Mutations in a minibinder against an ArsR family regulator

The target was an ArsR family transcriptional regulator from Halodesulfovibrio.

Target sequence: MNNLTQTFKALSDQNRLRIIVTLMEYDELCACQFTELLGIAGATVSRHLGVLHNAGLVQSRKDGRWIFYSLSNTAASCRPVLDWIREEARSCPEVKEDMARLSKILACNPEEICRKQRTGA

Starting binder sequence: QNFDYSGFTPSEAKMAVRLASRFVEHMERKGIDPAKSELAKQIHQMFLELREVKRREEAAENQ

All structures and binding outcomes here were predicted by computation, and none was measured.

The first variant changed binder histidine 26 to tryptophan and isoleucine 43 to alanine. His26, in the first helix, had rested on target Trp84, and Ile43, in the second, on target Leu4 and Phe8. In a word, the prediction was better, and this became the current lead. The binder shifted, with Trp26 spreading over target Asp83, Trp84 and Glu87 and hydrogen bonding to the last, while Ala43 only grazed Leu4. The larger ring may have added useful surface, but neither mutation could be credited alone.

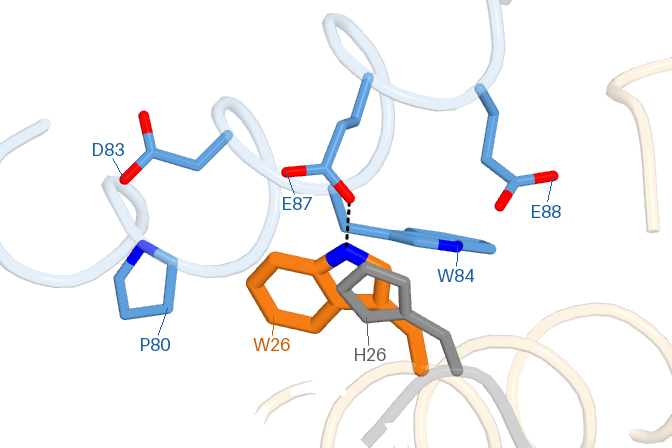
Histidine 26 to tryptophan near target Asp83, Trp84 and Glu87, with the old side chain gray, the new one orange and target residues blue. Dashes in these pictures mark polar contacts in a single prediction; the discussion ignores those that don't recur across predictions.

Next came phenylalanine 8 to tryptophan, in the binder's opening loop, and lysine 14 to arginine, in its first helix. Neither old residue had a steady contact in the current lead. Against that lead, the pair was predicted to bind better and was carried forward. Trp8 lay against target Thr5 and Lys9, and binder Glu12 regained a salt bridge to Lys9. Arg14 made no lasting contact, so the tryptophan seemed the likelier contributor, though it was not isolated.

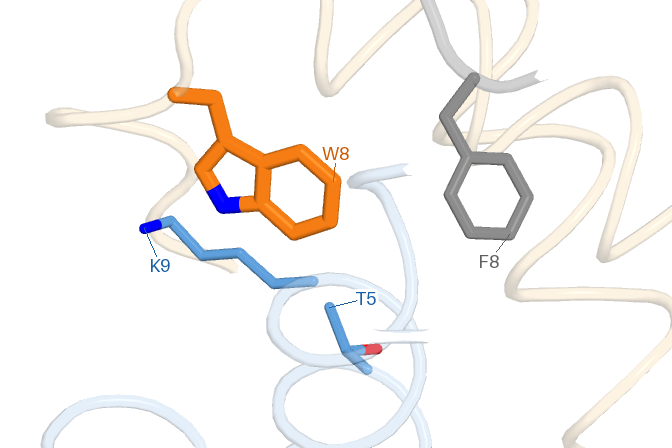
Phenylalanine 8 to tryptophan near target Thr5 and Lys9, with the old binder laid onto the new pose.

Phenylalanine 23 to alanine removed a first-helix ring that touched target Phe8, Pro80, Val81 and Trp84. This made the binder far less sticky in the prediction, and it was dropped. No reliable pose emerged. In this lead, apparently, nothing else could cover that hydrophobic patch.

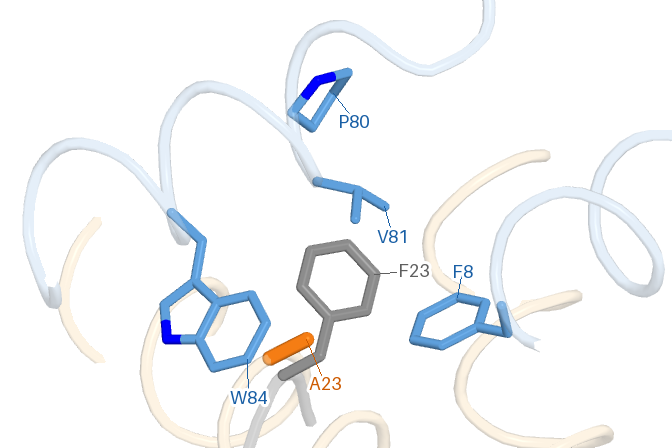
Phenylalanine 23 to alanine, with target Phe8, Pro80, Val81 and Trp84.

In the second helix, glutamine 42 to arginine was paired with methionine 46 to isoleucine. Gln42 had brushed target Leu4, while Met46 sat against Leu4, Thr5 and Phe8. Following these mutations, the complex showed impaired predicted binding, and the current lead stood. Ile46 kept the same partners, and Arg42 met target Leu4 and hydrogen bonded to Thr5. Binder Leu19 lost target Leu17, but the contacts offered no clear explanation.

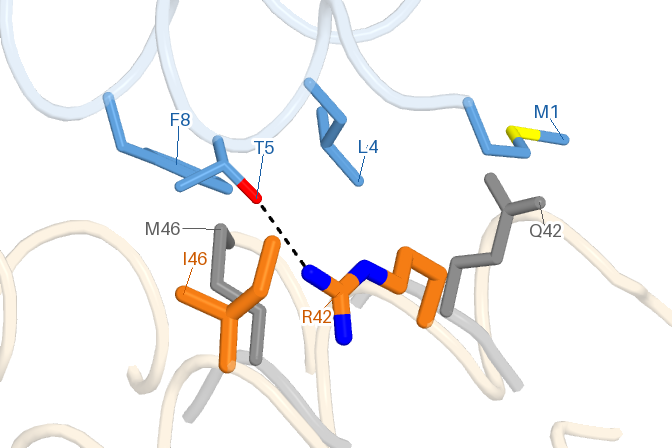
Methionine 46 to isoleucine and glutamine 42 to arginine, with target Leu4, Thr5 and Phe8.

Methionine 46 to arginine put a charge where the binder had met target Leu4, Thr5 and Phe8. With it, the binder was expected to rank far below the current lead. Arg46 retained only Thr5, and the salt bridge from binder Glu12 to target Lys9 disappeared. A guanidinium group was probably a poor match for the leucine and phenylalanine.

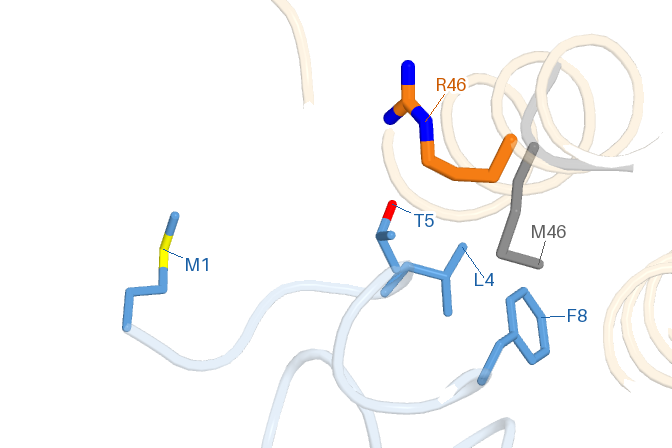
Methionine 46 to arginine, with target Leu4, Thr5 and Phe8.

Another variant combined phenylalanine 23 to isoleucine with glutamine 42 to tryptophan, replacing the ring on the target's hydrophobic patch and a glancing contact with its Leu4. This binder was predicted to underperform the current lead by a wide margin. Trp42 leaned on target Leu4, while Ile23 held Phe8 and Trp84 but missed Pro80 and Val81. Its shorter reach may have mattered, although the tryptophan could have shared the blame.

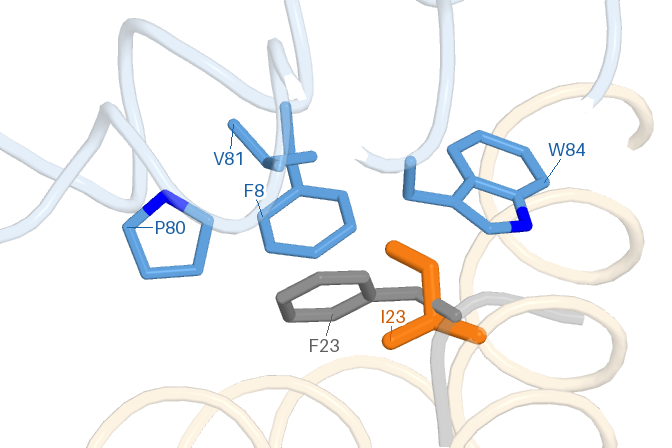
Phenylalanine 23 to isoleucine, with target Phe8, Pro80, Val81 and Trp84.

Methionine 46 to lysine again replaced the side chain lying on target Leu4, Thr5 and Phe8. Put briefly, the prediction was far worse. Lys46 touched Thr5 and hydrogen bonded to it, but left both hydrophobic partners. As with arginine, losing that nonpolar packing was the likely cost.

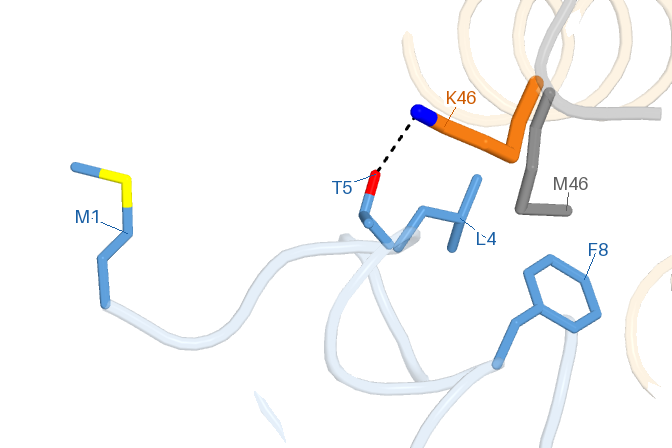
Methionine 46 to lysine, with target Leu4, Thr5 and Phe8.

Leucine 39 to histidine altered a second-helix residue that spanned target Leu4 and Pro80. Compared with the current lead, computed binding was worse. His39 kept only Pro80, suggesting that the more polar ring bridged the two target helices less well.

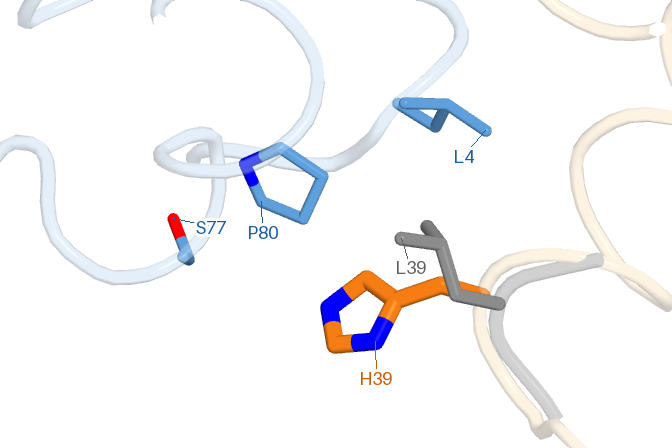
Leucine 39 to histidine, with target Leu4, Ser77 and Pro80.

Leucine 19 to alanine then accompanied leucine 39 to glycine. Leu19, in the first helix, had nestled among target Phe8, Leu11, Leu17 and Trp84, and Leu39 against Leu4 and Pro80. The pair left the modelled binder far less sticky. Ala19 reached only Trp84, Gly39 scarcely met target Ser77, and binder Ala16 lost its backbone hydrogen bond to target Ser12. Both mutations removed hydrophobic bulk, and glycine may also have loosened the helix.

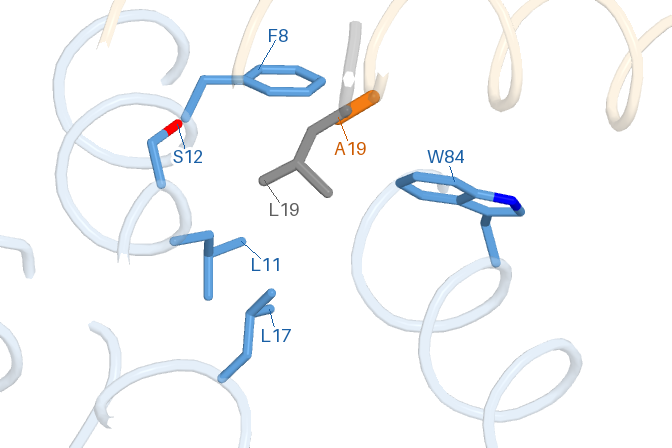
Leucine 19 to alanine, with target Phe8, Leu11, Leu17 and Trp84.

The next variant changed tyrosine 5 to threonine and alanine 16 to aspartate. Tyr5, in the binder's loop, had touched target Thr5, and Ala16, in the first helix, made the backbone bond to Ser12. Afterward, the complex showed greatly impaired predicted binding. Asp16 kept that bond and formed a salt bridge with target Lys9, but the pose shifted and binder residues 5 and 8 lost their contacts. The new charge pair apparently could not repay the loss of loop packing.

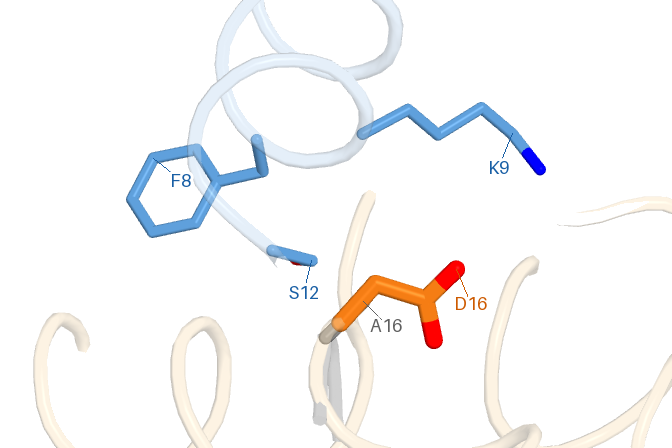
Alanine 16 to aspartate, with target Phe8, Lys9 and Ser12.

Tryptophan 26 to serine took away the ring covering target Asp83, Trp84 and Glu87. With serine, the binder was predicted to rank about level with the current lead, which was retained. Ser26 only skimmed Trp84 and made no hydrogen bond to Glu87. The tryptophan's contacts seemed dispensable in this setting, perhaps because binder Phe23 also held that target helix.

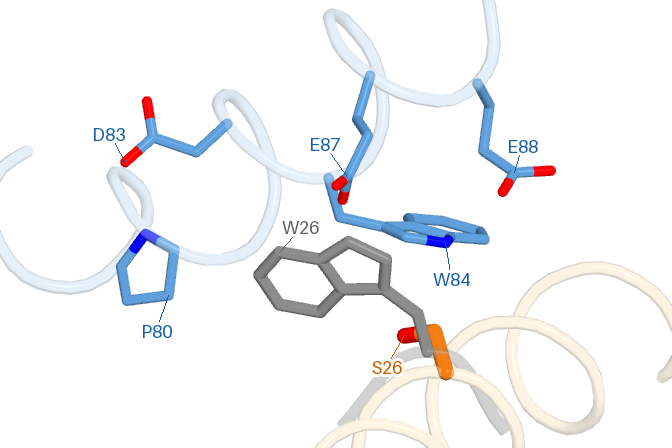
Tryptophan 26 to serine, with target Asp83, Trp84 and Glu87.

Glycine 7 to tyrosine was tried with phenylalanine 23 to isoleucine. The loop glycine had lightly touched target Lys9, while Phe23 covered Phe8, Pro80, Val81 and Trp84. The binder carrying both fell far short of the current lead in predicted binding. There was no trustworthy pose to interpret, though isoleucine at 23 had now appeared in two poor variants.

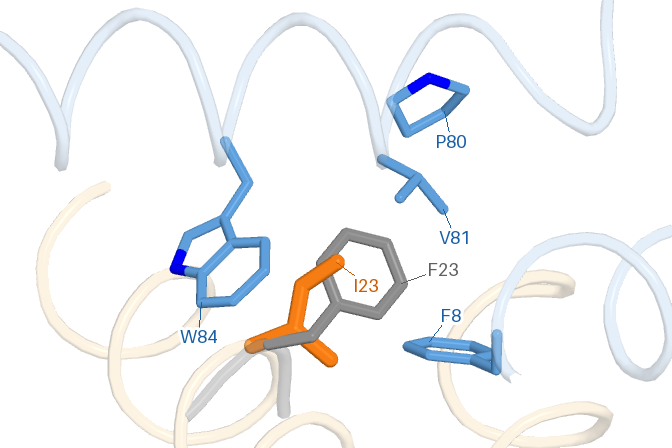
Phenylalanine 23 to isoleucine, with target Phe8, Pro80, Val81 and Trp84.

Phenylalanine 23 to leucine changed only the residue on that same patch. In a word, the computed outcome was worse. Leu23 kept target Phe8 and Trp84 but lost Pro80 and Val81, and binder Arg22 slipped off Trp84. Hydrophobicity alone seemed insufficient when part of the patch lost its cover.

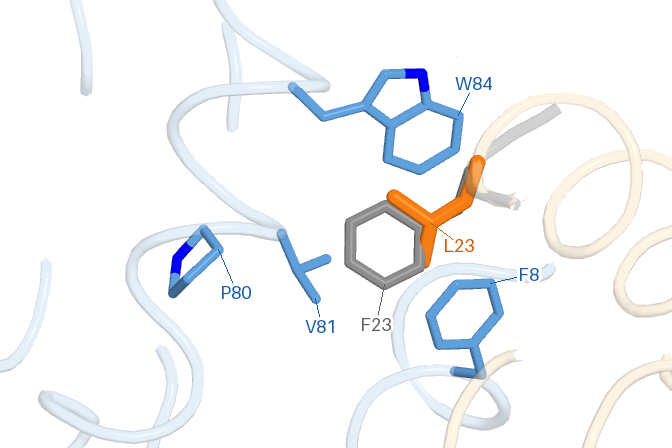
Phenylalanine 23 to leucine, with target Phe8, Pro80, Val81 and Trp84.

Serine 37 to valine changed a second-helix residue with no steady target contact. Set against the current lead, it was predicted to bind better and took its place. Val37 made no steady contact either, but binder Phe47 now met target Thr5 and Phe8, and binder Ala43 met Leu4. Binder Trp8, Glu12 and Leu19 each gave up some packing. The effect was presumably indirect, perhaps a change in how the second helix sat.

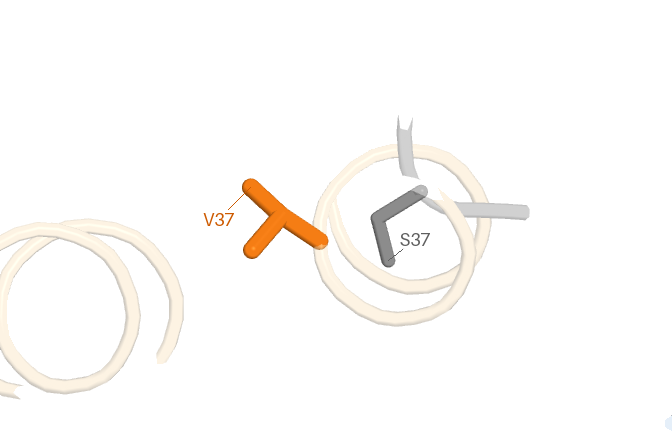
Serine 37 to valine, with the old binder laid onto the new pose and no target residue close enough to draw.

Phenylalanine 23 to alanine was then made in the Val37 background, where the ring still touched target Phe8, Pro80, Val81 and Trp84. The mutation made the binder stickier in the prediction, and this became the current lead. Ala23 contacted Phe8 and Trp84, while binder Met27 took over Pro80 and Val81. The same mutation had been very damaging before, so Val37 probably allowed an arrangement in which methionine could cover the vacated surface.

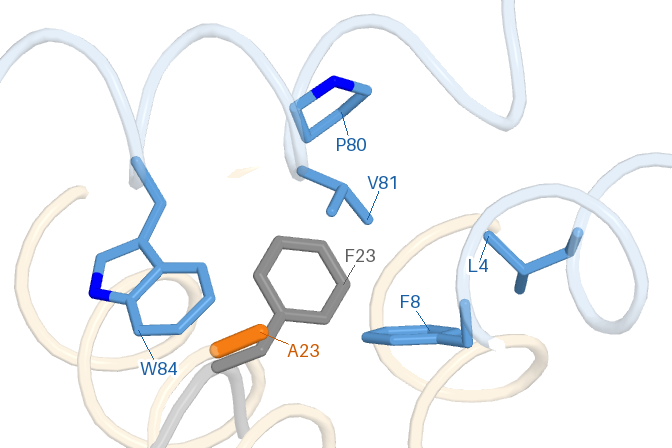
Phenylalanine 23 to alanine, with target Leu4, Phe8, Pro80, Val81 and Trp84.

Tryptophan 26 to valine replaced the ring that still lay across target Asp83, Trp84 and Glu87. Following this mutation, modelled binding was severely impaired. Val26 kept only Trp84, binder Ala23 lost that residue, and binder Met27 lost target Val81. Serine had been tolerated earlier, so Trp26 may have become important once Phe23 was gone. Valine's modest helix propensity could also have contributed.

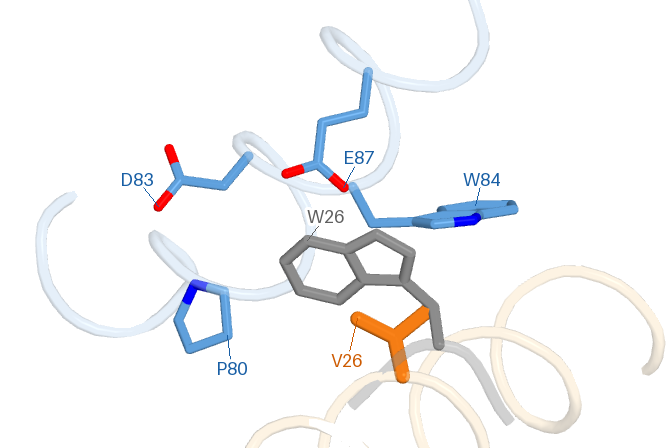
Tryptophan 26 to valine, with target Asp83, Trp84 and Glu87.

Tryptophan 8 to phenylalanine came with phenylalanine 47 to leucine. Binder Trp8 had rested on target Lys9, and Phe47, in the second helix, on target Thr5 and Phe8. With both mutations, the binder was expected to rank below the current lead. The replacements kept those partners, although binder Leu39 and Gln42 lost target Met1 amid other rearrangements. Smaller side chains may have buried less surface, but their effects could not be separated.

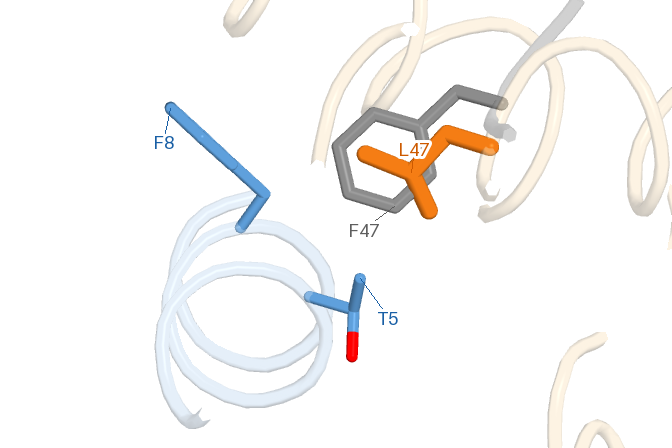
Phenylalanine 47 to leucine, with target Thr5 and Phe8.

Alanine 43 to phenylalanine enlarged a binder residue that now sat against target Phe8. This binder was predicted to underperform the current lead badly. Phe43 reached target Met1, Leu4, Thr5 and Phe8, yet binder Ala23 lost Phe8 and Trp84, and binder Met27 lost Val81. The ring probably propped the first helix away from the hydrophobic patch.

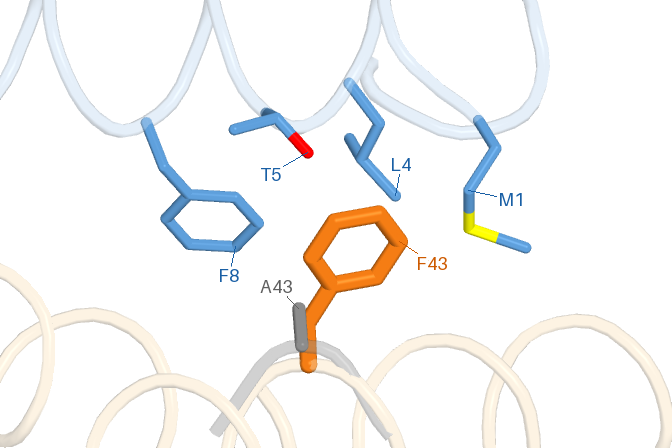
Alanine 43 to phenylalanine, with target Met1, Leu4, Thr5 and Phe8.

Alanine 23 to leucine was combined with glutamate 57 to isoleucine. Ala23 had touched target Phe8 and Trp84, whereas Glu57, far along the second helix, had no steady contact. The prediction, in short, was worse. Leu23 added target Val81, but binder Met27 lost Pro80 and Val81, and binder Ile32 lost Pro80. Leucine may have crowded out the methionine, though an indirect effect of Ile57, still off the interface, remained possible.

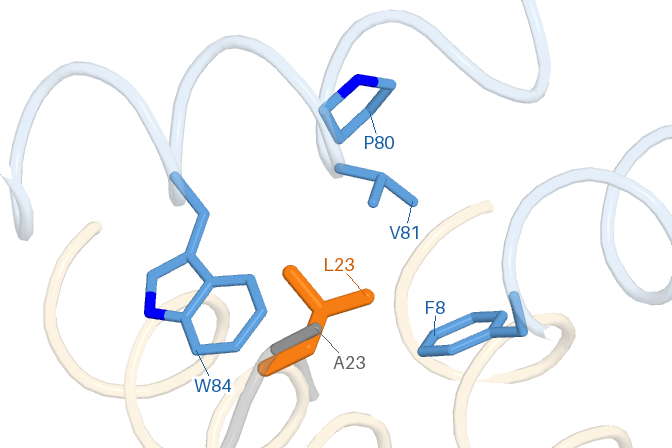
Alanine 23 to leucine, with target Phe8, Pro80, Val81 and Trp84.

The best design overall was the variant that put Ala23 into the Val37 background. It also carried Trp8, Arg14, Trp26 and Ala43, had a confidently modelled interface, and was predicted to bind far better than the start.

Final binder sequence: QNFDYSGWTPSEARMAVRLASRAVEWMERKGIDPAKVELAKQAHQMFLELREVKRREEAAENQ

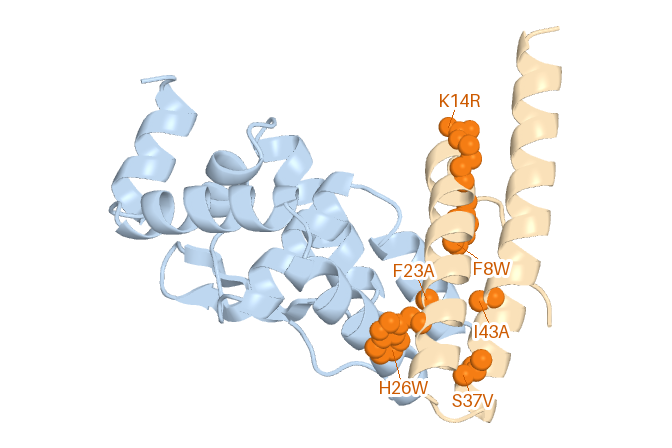
The whole final complex, with the target pale blue, the binder pale orange and side chains that differ from the start as orange spheres.

For this target, the predictions favored close hydrophobic cover of Phe8, Pro80, Val81 and Trp84. The binder's first helix supplied it through Leu19, small residues at 20 and 23, a flexible Met27 and a broad Trp26 that also hydrogen bonded to target Glu87. Alanine at 23 was favored only with Val37 present, and phenylalanine otherwise did best there. On the second helix, the preferred combination was a small Ala43 among nonpolar Leu39, Met46 and Phe47, facing the target's amino-terminal end. Around this core, binder Trp8 lay on target Lys9, binder Glu12 paired with Lys9 and Arg16, binder Lys30 paired with Glu87, and binder Ala16 made a backbone bond to Ser12.

The predictions disfavored positive charge at binder position 46, histidine at 39, trimming the leucines at 19 and 39 together and, once Ala23 was in place, valine at 26 or a bulky ring at 43. New contacts generally did not help when they came at the expense of packing elsewhere.